# Minibinder substitutions against a Strongyloidea CHK kinase-like protein

The target is a CHK kinase-like domain-containing protein from Strongyloidea, possibly just one domain of it. Its site combines hydrophobic helix faces, short strands and loops rich in aromatic residues.

Target sequence: MAEELVALELTSTMNDELGMKDVFVHGDLWSTNMLWRKTASGRTQLGGIVDYQMSHFGCAAVDLCRAFISTMSGKDRRENWERLVEEFHGYLIEYCKEELPFTIEQVKESYRRLFPISGLLLLEAFGPIAKNVENVPETKMSAISYITRQVGKEAFQ

Starting binder, 65 residues: SSFILKVIIAMSVLAPKAKKGDKPKLIKAFKNASPEKVIKLFEYIIDNPGPEFSPEDIEKILKKS

Co-folded model of the target and the binder:
């Protein structure tokens, strides 16, 4: 689709422009590709991530934007995205030990550039799904409906 | 909240350890793996910060338990 091609071209050049190294990216990390299960104690735990057909090496912000858009309210995301990206980068320092693939400033900037594009792609993907709800689990429908409303409000500001 | 971030971190850590020739092989391994095995790999990476992971070790975890 044209919107997907624009997103791929933007991310394929963005790392070079910002000085970021490529990382492994799921490429389609929306809440509809996250499967959650409840443990015996009643806690909700991630049970699976599916549909790796878009996986590639590229910009980490692709997965961050899509995960935040699809799993958080617009208010929560607006209030917390910067802190969450800082938390992400802090863990990345711990795991990489040596030269990092990007600085905190670089990943924040890539997030800012990609967020409007991710929101538009989400609206295109989830609009038809929301109209055709057969065979979609209730938890995915709640997330899709909520996210569609929030992305519509925020992506066009 | 932090668990999803750790999953993305685990994926990000794979790239510094991957050789140029290994990237298509890793992508293929993820495409063929069961979702449960992928989650076990990410849990292992999250629980074992610091140690290096070879691409061969990652492929073994994804193909076999």
């Amino acid at each position: 689709m044209a919107e997907e091609l624009v997103a791929l071209e933007l991310t394929s050049t963005m790392n070079d422009e910002l000085g970021m190294k490529d990382v492994f990216v799921h490429g389609d990390l929306w809440s509809t590709n996250m499967l959650w299960r409840k443990t015996a104690s009643g806690r909700t735990q991630l049970g699976g991530i599916v549909d790796y057909q878009m996986s590639h090496f590229g910009c980490a912000a692709v997965d961050l934007c899509r995960a935040f858009i699809s799993t958080m309210s617009g208010k929560d995301r607006r209030e917390n995205w910067e802190r969450l990206v800082e938390e992400f980068h802090g863990y990345l320092i711990e795991y990489c030990k040596e030269e990092l693939p990007f600085t905190i400033e670089q990943v924040k900037e890539s997030y800012r550039r990609l967020f409007p594009i991710s929101g538009l792609l989400l609206l295109e993907a989830f609009g038809p799904i929301a109209k055709n709800v057969e065979n979609v689990p209730e938890t995915k429908m709640s997330a899709i409906s909520y996210i569609t409303r929030q992305v519509g409000k925020e992506a066009f500001q | 909240s932090s668990f999803i971030l750790k999953v993305i971190i685990a994926m990000s850590v794979l790239a510094p350890k991957a050789k140029k020739g290994d990237k298509p092989k890793l992508i293929k391994a993820f495409k063929n793996a069961s979702p449960e095995k992928v989650i076990k790999l990410f849990e292992y990476i999250i629980d074992n910060p610091g140690p290096e992971f070879s691409p061969e070790d990652i492929e073994k975890i994804l193909k076999k338990s």

Structures and outcomes alike come from computer prediction, not from an assay. Every substitution is on the binder, and the residues it touches are the target's. Each design is built from and compared with the reference, the best design so far.

## Threonine in place of Ile8, valine in place of Lys31

Ile8, on the binder's first helix, nestles among the target's Leu29, Asp63, Leu64 and Phe88. Lys31, on the second, meets Tyr52 and Gln53. Benchmarked against the reference, this design ranks lower for predicted binding. No reliable pose emerges; threonine may be too small and polar for that mostly greasy pocket.

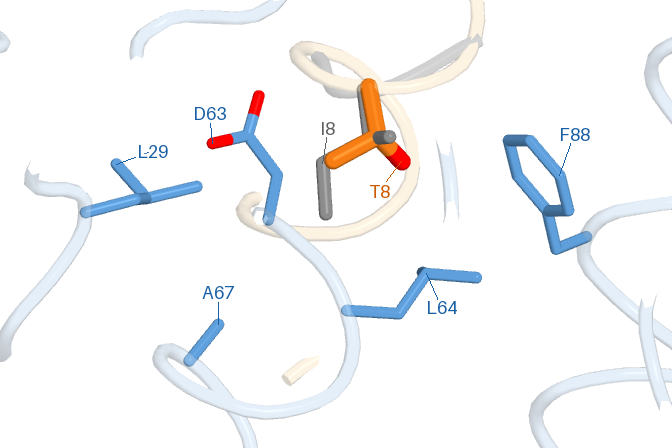
Threonine replacing Ile8 near Leu29, Leu64 and Phe88, with the old side chain gray, the new one orange and target residues blue. Dashes in these pictures mark polar contacts in a single prediction; the description keeps to bonds found in a majority of the models.

## Isoleucine in place of Ser2, histidine in place of Lys31

Ser2 grazes Glu87, while Lys31 lies against Tyr52 and Gln53. According to the prediction, this design binds about as well as the reference. Ile2 reaches Tyr91, and His31 hydrogen-bonds to Gln53 and Ser55. Losses elsewhere, including binder Ile46's backbone hydrogen bond to Tyr95, may offset these gains.

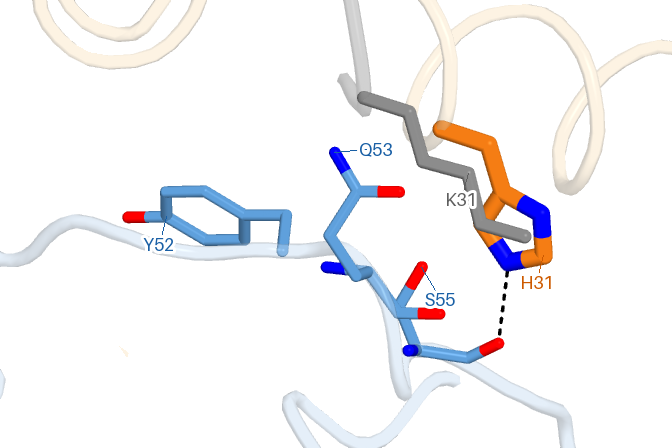
Histidine replacing Lys31, with target Tyr52, Gln53 and Ser55.

## Tyrosine in place of Ile27, leucine in place of Lys31

On the second helix, Ile27 touches Phe24 and Lys31 touches Tyr52 and Gln53. The computed verdict is an impaired binder. Its placement is uncertain, so crowding of the target loops by tyrosine is only a guess.

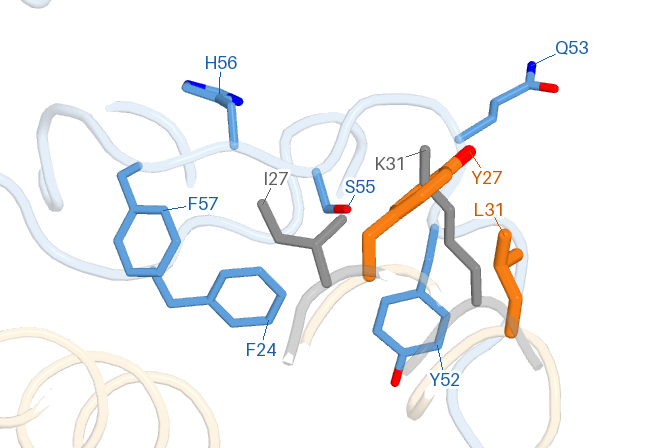
Tyrosine replacing Ile27 and leucine replacing Lys31, with target Phe24, Tyr52 and Gln53.

## Alanine in place of Ser12, threonine in place of Ile27

Ser12, on the first helix, rests on Val23, and Ile27 on Phe24. Set against the reference, this design ranks about equally for predicted binding. It has no dependable pose, so contacts cannot explain the tie.

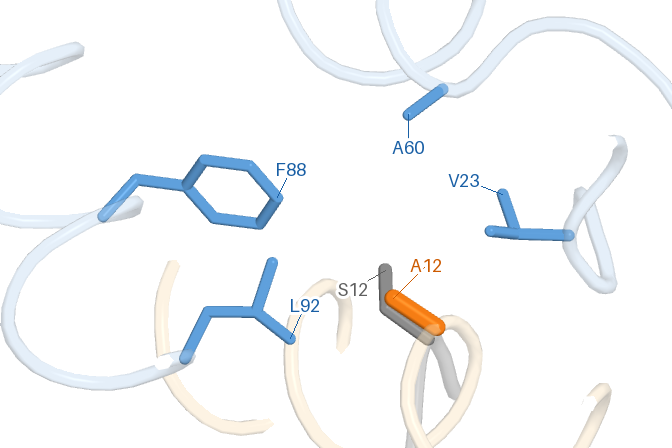
Alanine replacing Ser12, with target Val23, Phe88 and Leu92.

## Phenylalanine in place of Leu5, threonine in place of Ile9

Both face the target's helices: Leu5 contacts Phe68, Leu84 and Glu87, and Ile9 contacts Phe88, Tyr91, Leu92 and Tyr95. Modelled binding is essentially unchanged. Phe5 adds Phe88 and Tyr91, while Thr9 loses Phe88, so the larger ring may compensate for its smaller, more polar neighbor.

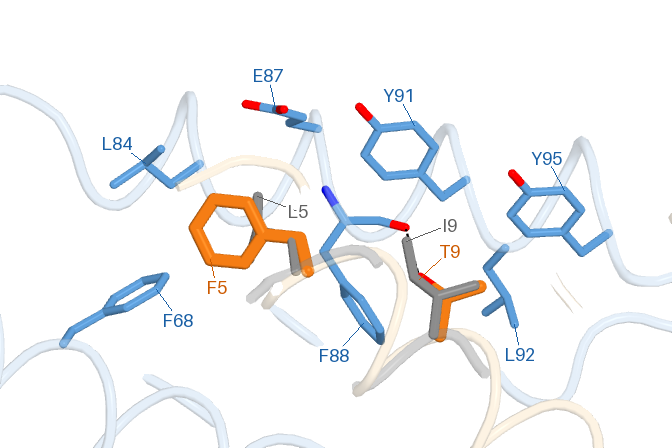
Phenylalanine replacing Leu5 and threonine replacing Ile9, with target Phe68, Phe88 and Tyr91.

## Glutamate in place of Ile9, tyrosine in place of Phe30

Ile9 occupies the hydrophobic patch around Phe88, and Phe30, on the second helix, spans Phe24 and Tyr52. The predicted verdict is a weaker binder. No pose is trustworthy. Burying a charge at position 9 is a plausible cost, though neither substitution is tested alone.

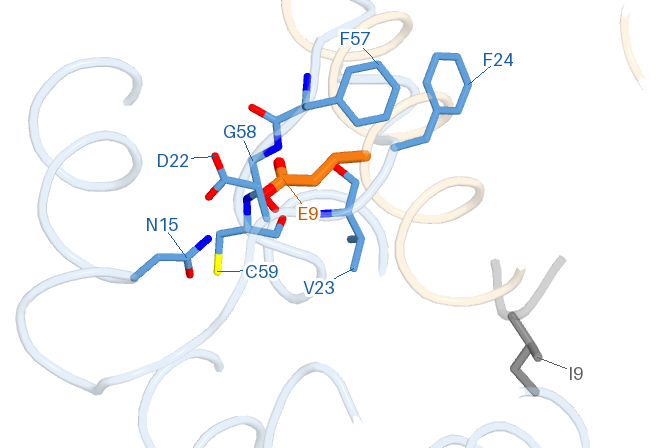
Glutamate replacing Ile9, overlaid on the earlier design's pose, with target Asp22, Val23, Phe24 and Phe57.

## Arginine in place of Phe3, serine in place of Pro49

Phe3, on the first helix, leans on Leu46, and Pro49, in a loop, on Tyr95. This design ranks level with the reference for computed binding. Both contacts persist, and Arg3 hydrogen-bonds to Gln45 and the Leu46 backbone. Repulsion from the target's nearby Arg37 may cancel that benefit.

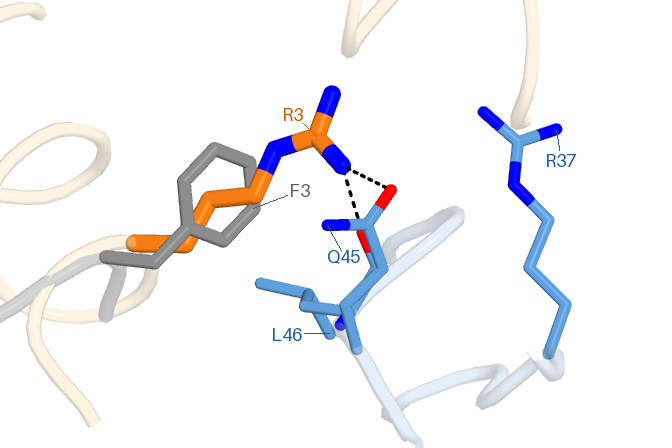
Arginine replacing Phe3, with target Arg37, Gln45 and Leu46.

## Valine in place of Ile9, methionine in place of Phe30

Ile9 sits against Phe88, Tyr91, Leu92 and Tyr95, and Phe30 against Phe24 and Tyr52. The prediction has this design binding better than the reference. Both new residues keep those partners, and binder Leu5 gains Tyr91. Valine, smaller but still nonpolar, may let the helix settle better, although methionine could also contribute. Both carry forward into the new reference.

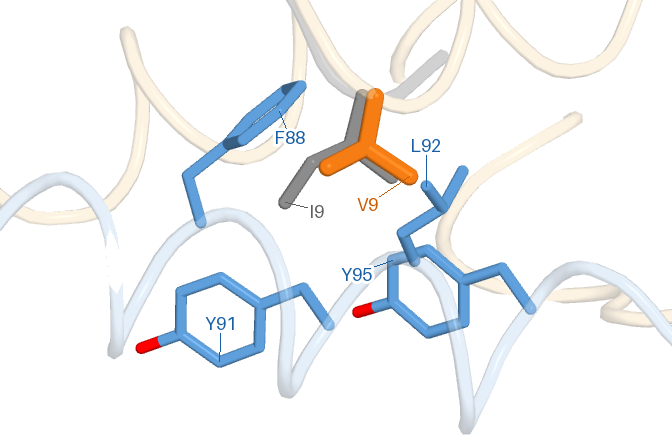
Valine replacing Ile9, with target Phe88, Tyr91, Leu92 and Tyr95.

## Isoleucine in place of Leu5, leucine in place of Lys31

Leu5 now touches Phe68, Glu87 and Tyr91, while Lys31 still meets Tyr52 and Gln53. The modelled verdict is impaired binding. Ile5 trades Phe68 and Glu87 for Leu84 and Phe88, and Leu31 keeps lysine's partners. Isoleucine's branching near the backbone may fit poorly, or leucine may suit polar Gln53 less well.

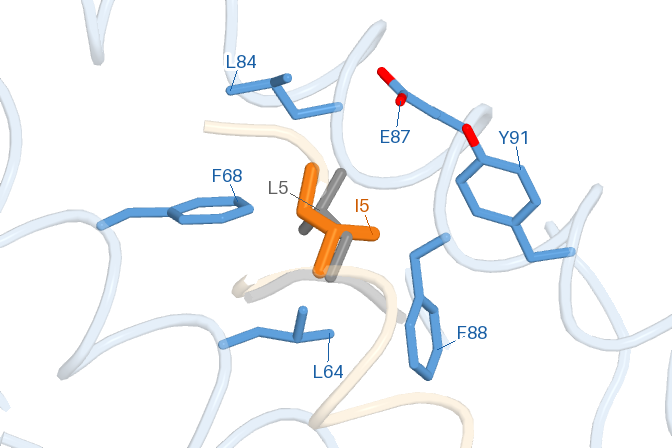
Isoleucine replacing Leu5, with target Phe68, Leu84, Phe88 and Tyr91.

## Threonine in place of Ile27, serine in place of Pro49

Ile27 bridges Phe24 and Phe57, and Pro49 lies on Tyr95. Compared with the reference, this design ranks lower for predicted binding. Its pose is unresolved. Lost hydrophobic surface could matter, but each substitution appears in an earlier tie, suggesting that context counts.

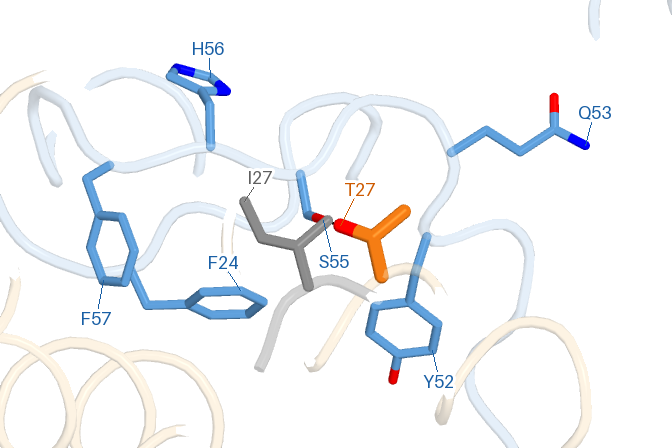
Threonine replacing Ile27, with target Phe24 and Phe57.

## Isoleucine in place of Val9, valine in place of Pro35

Val9 fills the patch around Phe88, and Pro35, on the third helix, touches Val50. This design is predicted to bind far worse than the reference. No convincing pose results. Since the starting binder accommodates Ile9, suspicion falls on losing proline, whose rigid ring may set the start of that helix.

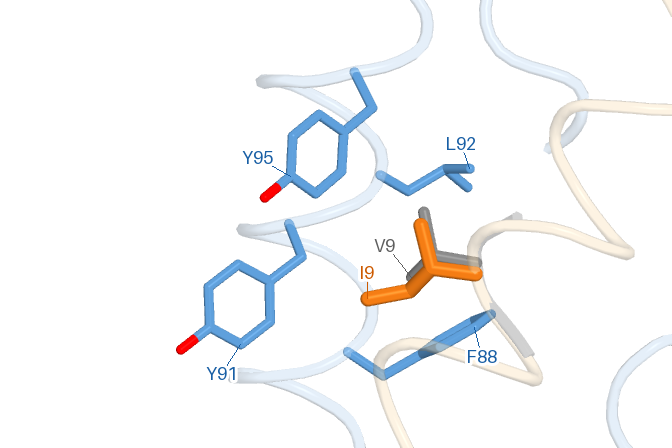
Isoleucine replacing Val9, with target Phe88, Tyr91, Leu92 and Tyr95.

## Glutamine in place of Ile27, threonine in place of Ile39

Ile27 contacts Phe24 and Phe57, while Ile39, on the third helix, covers the target strand from Leu46 to Ile49. The computed verdict is an equivalent binder. Gln27 keeps Phe57 and Thr39 keeps Gly48, and they hydrogen-bond to the backbones of Ser55 and Ile49 respectively. Those bonds plausibly repay the lost packing.

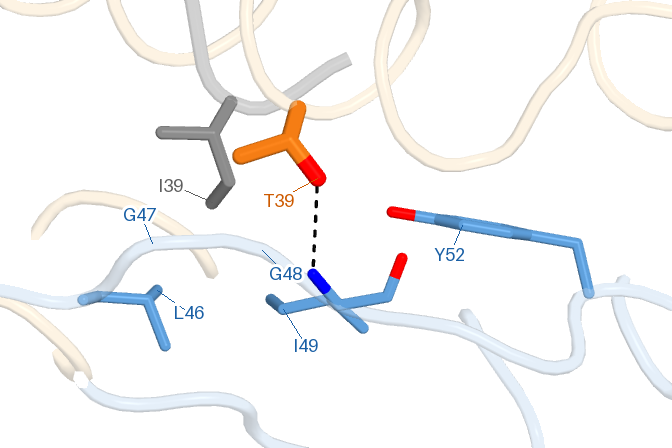
Threonine replacing Ile39, with target Leu46, Gly48 and Ile49.

## Histidine in place of Ile8, proline in place of Ile39

Ile8 occupies the pocket lined by Leu29, Leu64 and Phe88, and Ile39 lies along the strand around Gly48. Against the reference, predicted binding ranks lower. The pose is unreliable, but polar histidine may suit the pocket poorly, and proline may distort the third helix.

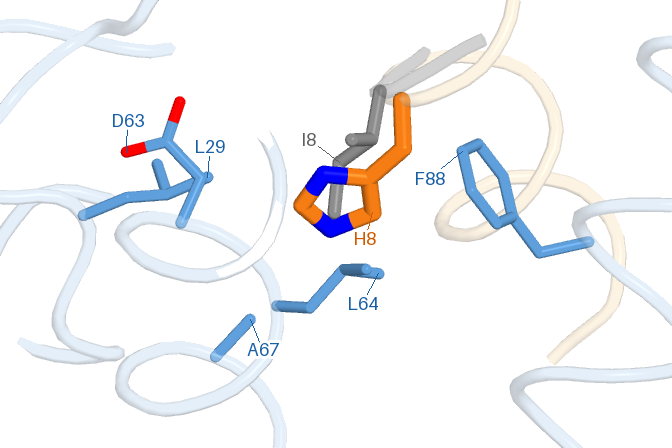
Histidine replacing Ile8, with target Leu29, Asp63, Leu64 and Phe88.

## Leucine in place of Ile4, tyrosine in place of Met30

Ile4, on the first helix, touches Met34, and Met30 touches Phe24 and Tyr52. According to the prediction, this design binds far better than the reference. Those partners stay the same, but binder Ser12 gains a backbone-to-backbone hydrogen bond with Phe24. Tyrosine's ring may brace the aromatic loops better than flexible methionine, and leucine may favor the helix. Both substitutions join the reference.

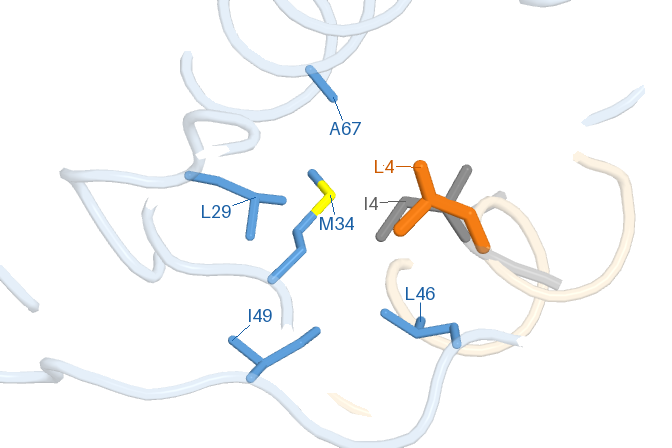
Leucine replacing Ile4, with target Leu29, Met34 and Leu46.

## Alanine in place of Pro16, arginine in place of Lys23

Pro16, on the first helix, rests on Phe24, and Lys23, on the second, hydrogen-bonds to the Ser55 backbone. The predicted verdict is an improved binder. Ala16 only brushes Asp22, Val23 and Phe57, while Arg23 lies against Phe57. The pose shifts, bringing binder Val9, Ala10 and Val13 onto Tyr95. Removing proline may relax the helix, or arginine may suit the aromatic ring. Both carry forward.

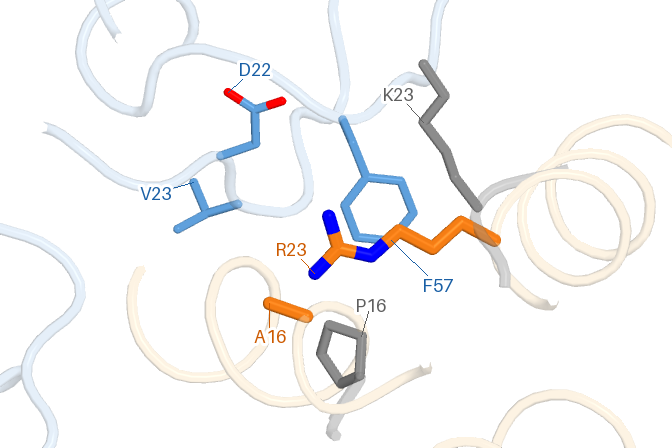
Alanine replacing Pro16 and arginine replacing Lys23, with the old binder overlaid on the new pose beside target Asp22, Val23 and Phe57.

## Glutamate in place of Lys25, methionine in place of Tyr30

Lys25, on the second helix, has no lasting target contact, whereas Tyr30 spans Phe24 and Tyr52. This design ranks far below the reference for predicted binding. Glu25 also lacks a steady partner, Met30 loses Tyr52, and binder Ser12 loses its backbone bond to Phe24. Losing the ring is the likelier cause, though the charge reversal may contribute.

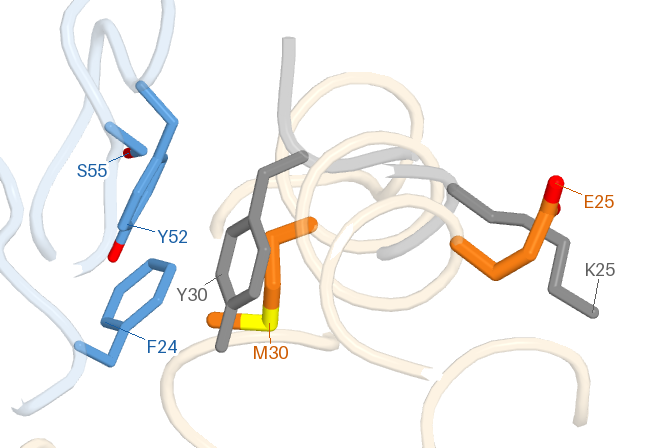
Methionine replacing Tyr30 and glutamate replacing Lys25, with target Phe24, Tyr52 and Ser55.

## The best design and what the predictions favor

The best design carries Leu4, Val9, Ala16, Arg23 and Tyr30. It has a confidently modelled interface and is predicted to bind far better than the start.

Final sequence: SSFLLKVIVAMSVLAAKAKKGDRPKLIKAYKNASPEKVIKLFEYIIDNPGPEFSPEDIEKILKKS

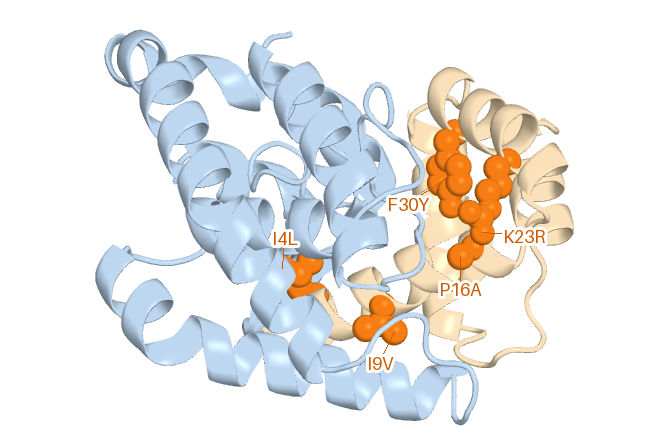
The final complex, with the target pale blue, the binder pale orange and side chains that differ from the start as orange spheres.

The predictions favor a nonpolar face on the binder's first helix: Leu4 against the target's Met34, Leu5 against Phe68, Ile8 against Leu29 and Phe88, and compact Val9 among Phe88, Tyr91, Leu92 and Tyr95. On the second helix, they favor aromatic Tyr30 across Phe24 and Tyr52, with hydrophobic Ile27 alongside. Arg23 on Phe57 does well together with small Ala16.

Polar replacements at the interface can break even where they find hydrogen bonds. The predictions discourage polar residues at binder position 8, a negative charge at 9, valine or leucine at 31, proline at 39, and giving up Pro35 or Tyr30. Because every design changes two residues, each single-position preference remains an inference.